Binder design against an Rrf2 family protein

The target is an Rrf2 family protein from Bacteroidota.

Target sequence: MKFTSKFHGGIKALVDIALYDEGEGVLLKDIAQRNCLSIRFLDQIVASLRKNQLIFKNKGYRTGYRLAKDPNSISLYDVYIAFEGKLDVYHCVDEATPCPVSPTCATHFTLENLNKEVTLLLRNQTIGEVCQLQAQLNHQSELKATGSVNEN

Starting minibinder sequence: GSEEQRRRERRAVIAALRLELFQLKKAAYSLLRDAKENGDDSEEQRRKIARVRRRIEVLRREIRRLRRALRDDDDRRDRDDRDDRDDRDDRDRD

In silico complex, binder last:
Amino acid sequence: MKFTSKFHGGIKALVDIALYDEGEGVLLKDIAQRNCLSIRFLDQIVASLRKNQLIFKNKGYRTGYRLAKDPNSISLYDVYIAFEGKLDVYHCVDEATPCPVSPTCATHFTLENLNKEVTLLLRNQTIGEVCQLQAQLNHQSELKATGSVNEN
Amino acid sequence: GSEEQRRRERRAVIAALRLELFQLKKAAYSLLRDAKENGDDSEEQRRKIARVRRRIEVLRREIRRLRRALRDDDDRRDRDDRDDRDDRDDRDRD
């Protein structure tokens, strides 16, 4: 199991599309600029997100990307699986790679439980919640720029 | 001066409206999920969802209005800005 730059970039792309789409989608160049990501890297990200039906491209010329699902219905687990295919903290947890001693292996049961806990943590967080946090941080940052909030 | 202060205040208002927008989107999602789980297709439930969606649309329209005003100010101050409509997006595979 690894939290890759693609997983990280996928979250950033989904959050950006959710925050800035006003009906015609968000252009790839704008996602890149706001998030300091290369176009080449984002191209790989959006290809995977489209394949997993998390985003779509509006029909027509010069249109942007839009979310295919409500951001509150997209868990961080859904995003992880879109890029990595499966979540296994170690290969012995995966039924496709059985270890013959697993039924009596304390380490296997310990790692199986860890895998369940990590899965639950990811399932319990949504893109919608990350968007709300990002909107809150943006608001706080803009208030500081106006001098409307006391600052230590 | 005061023009710069008004621009900063507009950005702060836009950020506040976006925060409220996502709070309302979560509320709408919860209402839709609750309706589905309870099998509630009543007119009362549909009216609740419609009211939240209407409020969302009002906020979206206000955000767009304020962003347009902020963009017009930026265009007066900087003639070199590129219009994003001139940018060809070769990521469009449709």

All structures and changes in binding described here are computed, not measured.

1. The first design makes the edit L19F in the binder's first helix, where Leu19 rests against target Ala135 and Gln136. After L19F, how well does this binder bind? Result: Probably far less well than before. No reliable pose emerges, so the new contacts are unknown. The rigid aromatic ring may be too bulky for a spot that accommodates leucine. The starting design remains the running best.

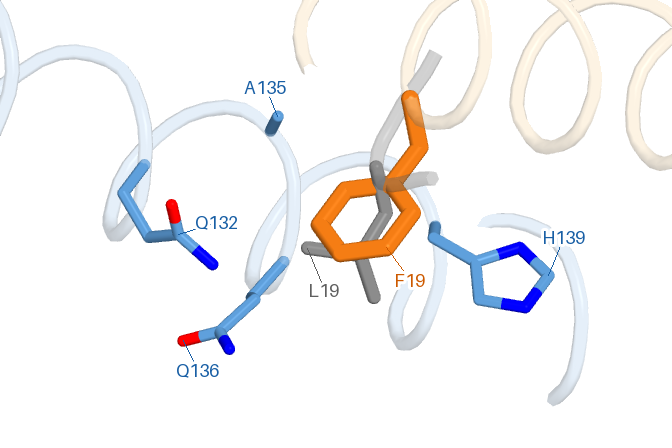
L19F near target Gln132, Ala135, Gln136 and His139, with the old side chain gray, the new one orange and target residues blue. Here and below, any dashes link polar atoms that lie close in one sampled model; some don't hold up in repeat predictions, and the text doesn't count them.

2. In the same helix, binder Ala15 lies against target His139 and Glu142, while Lys26 only grazes target Asn72, Glu129 and Gln132. Would A15S/K26N strengthen the binder's grip? Result: Yes, it is predicted to strengthen binding. Ser15 keeps alanine's contacts and adds a hydrogen bond to target His139, and Asn26 forms one to target Asn72. The pose shifts, bringing binder Phe22 onto target Pro71 and Gly128, though it leaves target Ala18 and binder Tyr29 loses some packing. Short polar side chains seem to suit these spots, but neither edit can be credited separately. Both carry forward into the new running best.

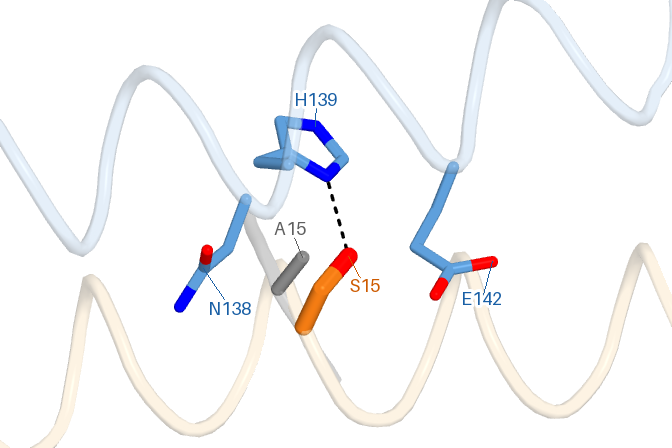
A15S beside target Asn138, His139 and Glu142.

3. Binder Arg60, in the second helix, touches target Glu22 and Gly23 and hydrogen-bonds to the Glu22 backbone, but it also sits near the positively charged target Arg66. What is the net effect on binding when the running best becomes the R60V variant? Result: A predicted net gain. Val60 still touches target Glu22, and the pose adjusts so that binder Arg64 trades a hydrogen bond to that residue's backbone for a salt bridge with its side chain. A small, neutral residue probably helps by removing the repulsion from target Arg66. R60V joins the running best.

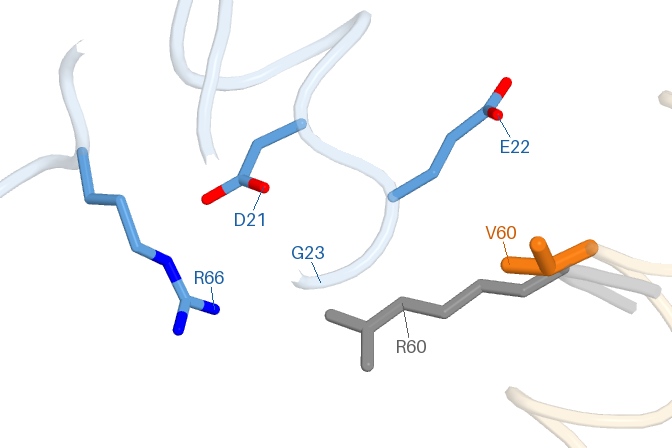
R60V with target Asp21, Glu22, Gly23 and Arg66.

4. On the first helix, binder Arg11 lies along target Glu142 and forms a salt bridge with it. Is this a worse binder after R11K than the running best is? Result: No, it is expected to bind about the same. Lys11 keeps the positive charge but only brushes the glutamate, which suggests that this particular bridge contributes little. Arg11 stays.

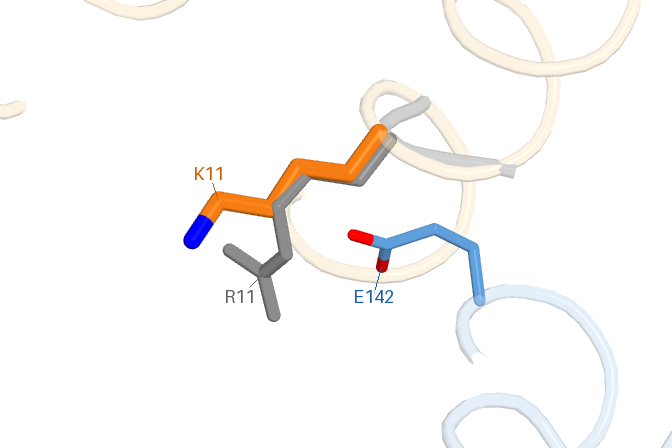
R11K next to target Glu142.

5. Two first-helix residues change in A16G/R18W. Binder Ala16 touches target His139, and binder Arg18 lies against target Tyr20 while forming a salt bridge with target Glu22. Briefly, what does A16G/R18W do to binding? Result: It has essentially no predicted effect. The Gly16 backbone hydrogen-bonds to target His139, Trp18 spreads across target Leu19, Tyr20 and Glu22, and a few contacts appear elsewhere. These gains may offset the lost salt bridge. Neither edit is kept.

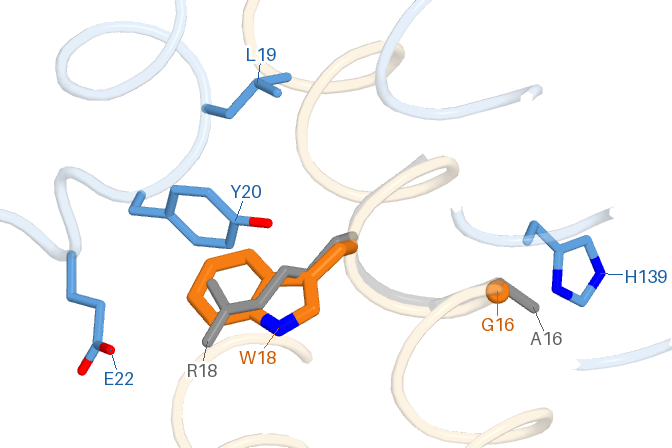
A16G/R18W among target Leu19, Tyr20, Glu22 and His139.

6. The next design, R11K/A16G, alters both the binder's Arg11 salt bridge to target Glu142 and its Ala16 contact with target His139. If this variant were built, would it beat the running best at binding? Result: Probably not; they are predicted to be even. Lys11 rests on the glutamate without a salt bridge, Gly16 again makes its backbone hydrogen bond, and binder Ala12 reaches target Leu143. The small gains and losses appear to cancel, and the running best is unchanged.

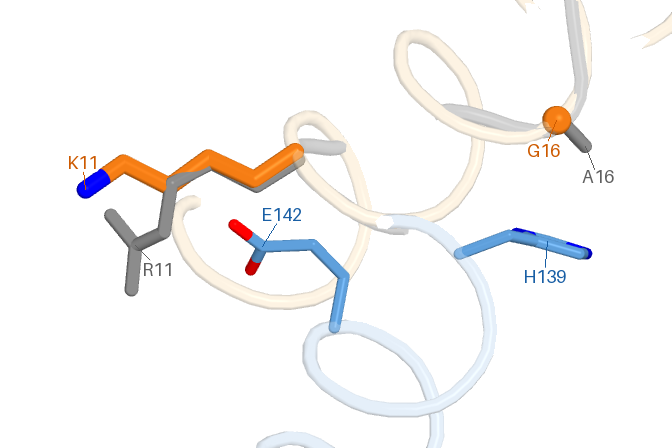
R11K/A16G beside target His139 and Glu142.

7. Now R18W comes alone, replacing the binder arginine that touches target Tyr20 and pairs with target Glu22. After R18W, how well does this binder bind? Result: Probably far less well than before. Trp18 reaches only target Leu19, and the pose shifts. Binder Phe22 loses target Pro71 and Gly128, while binder Gln23 and Asn26 pick up target Gln132. Since design 5 tolerates the same tryptophan, the lost charge is unlikely to be the whole explanation. Gly16 may give the helix the room or flexibility to seat the large ring. The edit is dropped.

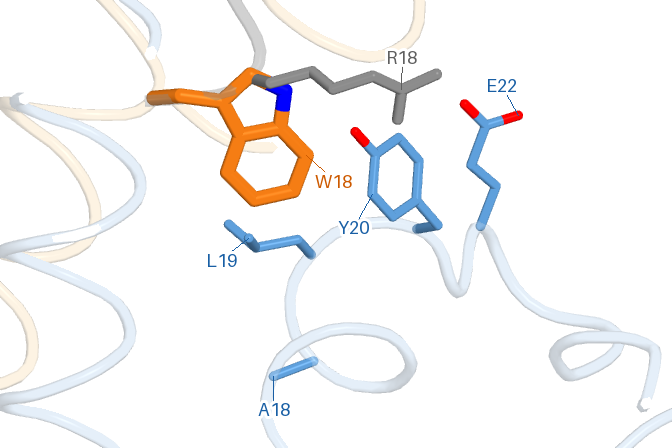
R18W with target Ala18, Leu19, Tyr20 and Glu22.

8. By itself, A16G removes the methyl group that binder Ala16 sets against target His139. Would A16G strengthen the grip? Result: No, predicted binding stays roughly where it was. Gly16 replaces the packing with a backbone hydrogen bond to the same histidine, apparently an even exchange. Its benefit in design 5 therefore seems tied to the tryptophan. Ala16 stays.

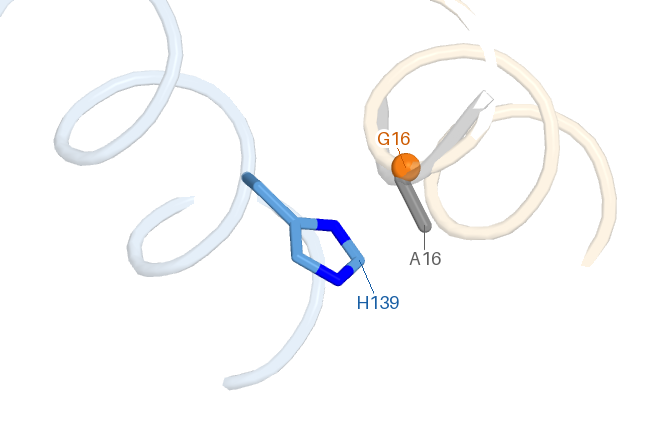
A16G next to target His139.

9. Binder Ala12, in the first helix, touches target Glu142 and hydrogen-bonds through its backbone to target His139, while binder Arg18 engages target Tyr20 and Glu22. What is the net effect on binding of A12V/R18W? Result: A large predicted loss. Val12 keeps the packing but not the hydrogen bond, and Trp18 again touches only target Leu19. In the shifted pose, binder Gln5 and Arg8 let go of target Thr146 and Ala145. R18W alone already gives a large predicted loss, so valine's own effect is unclear, though it offers no rescue. Both edits are discarded.

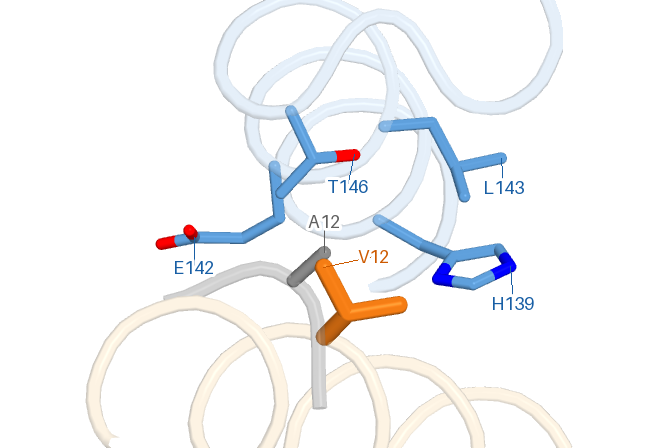
A12V near target His139, Glu142, Leu143 and Thr146.

10. In R18W/R91P, the binder loses Arg18, the partner of target Tyr20 and Glu22, along with Arg91, which sits in the C-terminal tail and has no lasting target contact. Is this a worse binder than the running best? Result: Yes, it is predicted to bind far worse. Pro91 has no stable contact either, and Trp18 finds only target Leu19. The pose moves, breaking the hydrogen bonds from binder Gln5, Arg8 and Ala12. The resemblance to designs 7 and 9 points to tryptophan without Gly16 as the likely cause. Neither edit is kept.

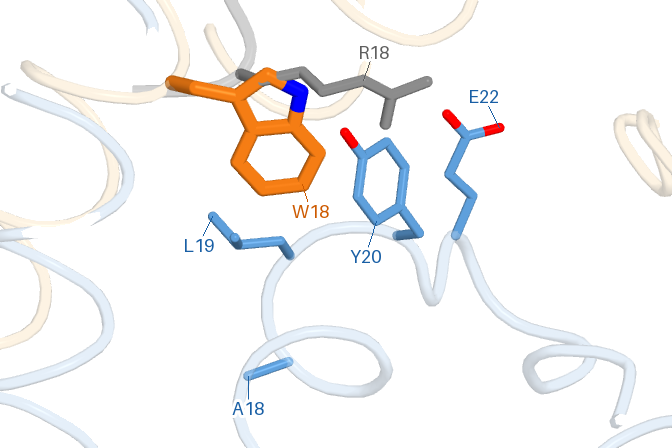
R18W beside target Ala18, Leu19, Tyr20 and Glu22.

11. Binder Asp87 also lies in the charged tail, with no persistent contact with the target. In short, what does D87L do to binding? Result: Little or nothing, by prediction. Leu87 finds no partner, and binder Ala16 loses its contact with target His139 at no evident cost. A hydrophobic side chain presumably gains little without a surface to pack against. The running best stands.

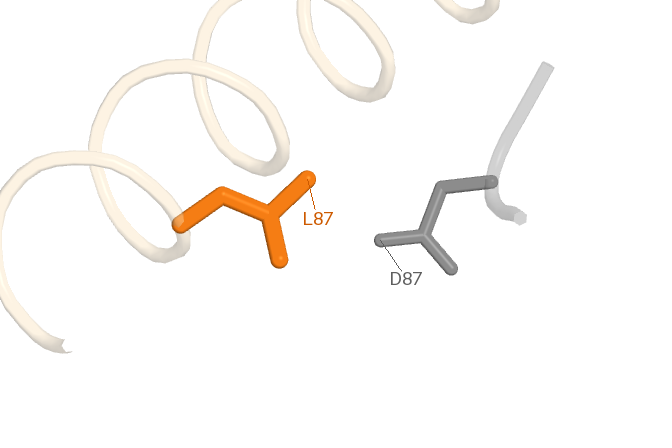
D87L, with the old binder overlaid on the new pose and no target residue near enough to draw.

12. Near the start of the first helix, binder Gln5 hydrogen-bonds to the backbone of target Thr146, whereas Arg88 in the tail makes no regular contact. Assuming Q5H/R88Y were built, would it beat the running best? Result: Probably not; the prediction puts them level. Neither His5 nor Tyr88 holds on to the target, so this hydrogen bond at the edge of the interface looks dispensable. The edits are not carried forward.

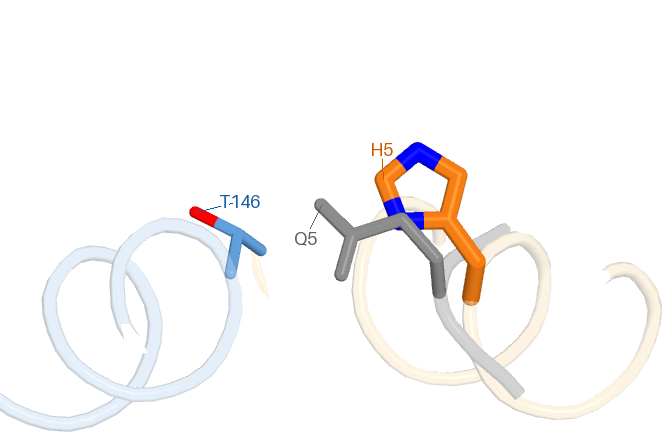
Q5H near target Thr146.

13. Binder Phe22, in the first helix, nestles among target Leu19, Pro71, Gly128, Cys131 and Gln132, and binder Arg64, in the second, forms a salt bridge with target Glu22. After F22L/R64A, how well does this binder bind? Result: Probably less well than before. Leu22 keeps only target Cys131 and Gln132, and Ala64 loses hold of the target. Leucine seems too small to fill this largely nonpolar pocket, and alanine cannot pair with a charge, but either loss or both could be responsible. Phe22 and Arg64 stay.

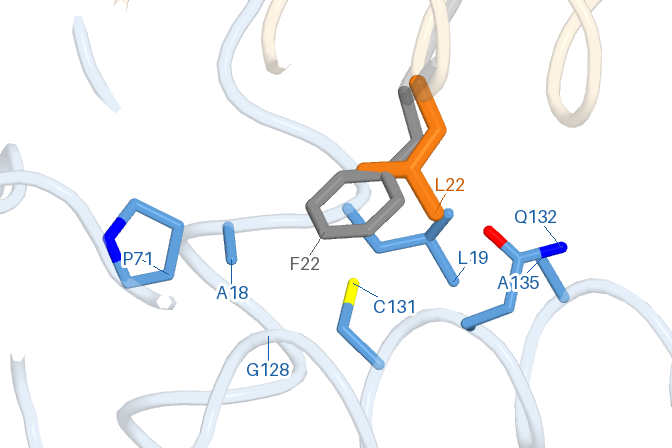
F22L among target Ala18, Leu19, Pro71, Gly128, Cys131, Gln132 and Ala135.

14. The edits D87L/R91Y replace two charged residues in the binder's tail, neither in sustained contact with the target. Would they strengthen the grip? Result: No, binding is expected to stay about where it was. Leu87 and Tyr91 do not settle on the target either, which fits a tail that contributes little to this interface. The running best is retained.

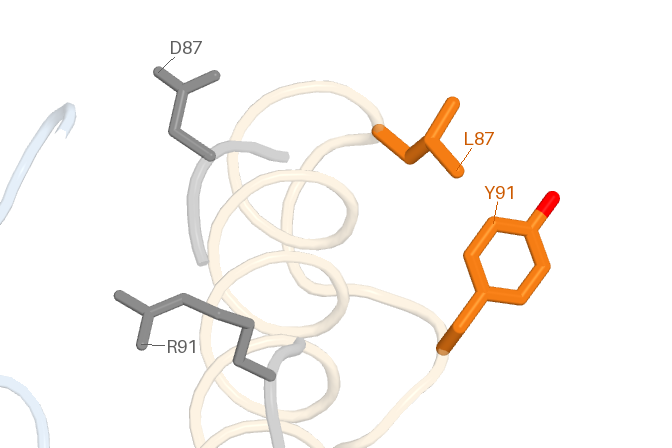
D87L/R91Y, with the old binder superimposed on the new pose and no target residue within drawing range.

15. Binder Arg33, late in the first helix, forms a salt bridge with target Asp70, as binder Arg64 does with target Glu22. What is the net effect on binding of R33E/R64S? Result: A predicted net loss. Glu33 makes no lasting contact, and Ser64 only skims target Glu22. Both bridges disappear, and a negative charge now replaces the partner of an aspartate. That probably weakens electrostatic attraction, though each edit's share is unknown. Both are dropped.

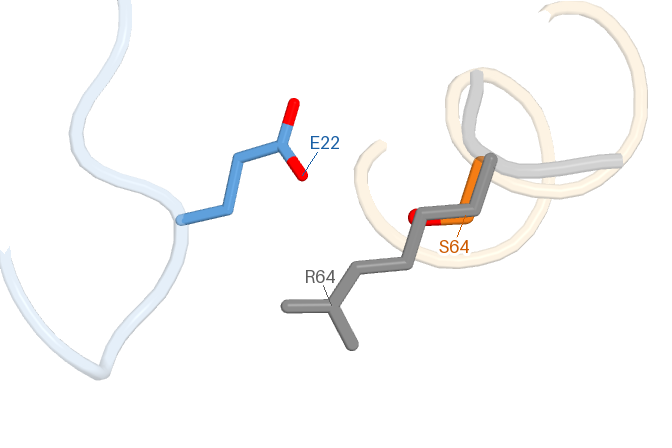
R64S next to target Glu22.

16. On the second helix, binder Ile63 lightly touches target Glu22, the residue with which binder Arg64 pairs. Is this a worse binder after I63R/R64Q than the running best is? Result: Yes, it is predicted to bind worse. Arg63 takes over the salt bridge, and Gln64 loses contact. The pose shifts, pulling binder Phe22 off target Pro71 and Gly128. A bridge made from the neighboring position may hold the helices less favorably, although the two edits are not separated. Neither is kept.

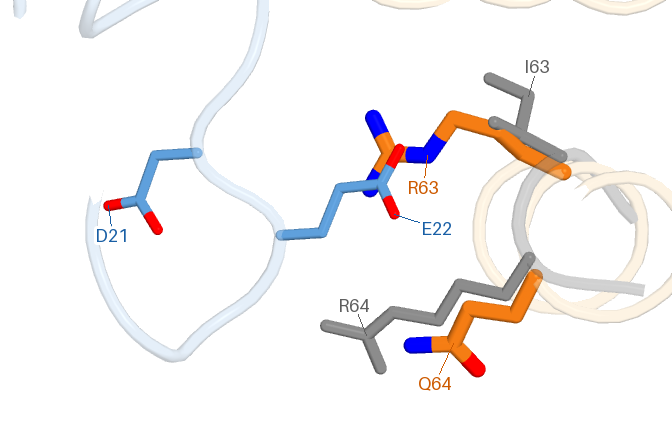
I63R/R64Q near target Asp21 and Glu22, with the old binder overlaid on the new pose.

The overall best is design 3, carrying A15S/K26N/R60V. It is predicted to bind far better than the starting design, with a confidently modelled interface.

Final sequence: GSEEQRRRERRAVISALRLELFQLKNAAYSLLRDAKENGDDSEEQRRKIARVRRRIEVLVREIRRLRRALRDDDDRRDRDDRDDRDDRDDRDRD

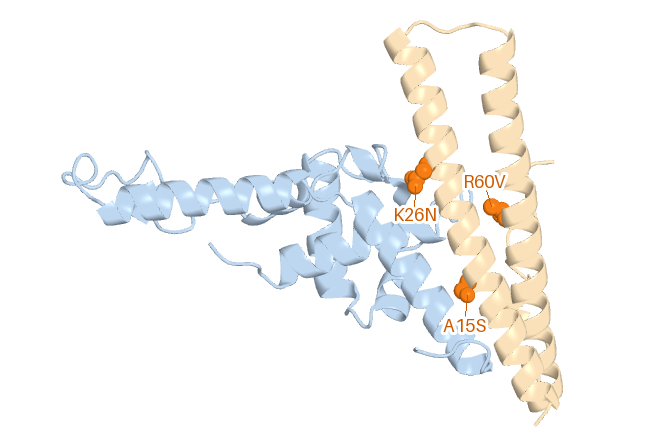
The whole final complex, with the target pale blue, the binder pale orange and side chains that differ from the start shown as orange spheres.

For this target, the predictions favor a binder whose first helix carries most of the interface through closely fitted side chains. They favor leucine over phenylalanine at binder position 19, against target Ala135 and Gln136, and retain an aromatic ring at 22 in the pocket around target Pro71, Gly128 and Cys131. Short hydrogen-bonding residues at binder positions 15 and 26, tested only together, suit target His139 and Asn72.

The predictions also favor matching charges locally. Binder Arg18 and Arg64 pair with target Glu22, and binder Arg33 with target Asp70, while position 60, near target Arg66, does better with neutral valine than with arginine. Every design lacking Arg64 is predicted to bind worse, although each also carries a second edit.

The changes to avoid are extra bulk at binder position 19, tryptophan at 18 without glycine at 16, and moving the arginine from 64 to 63. The edits tried at binder positions 5 and 11, glycine alone at 16, and hydrophobic residues in the tail bring no predicted gain.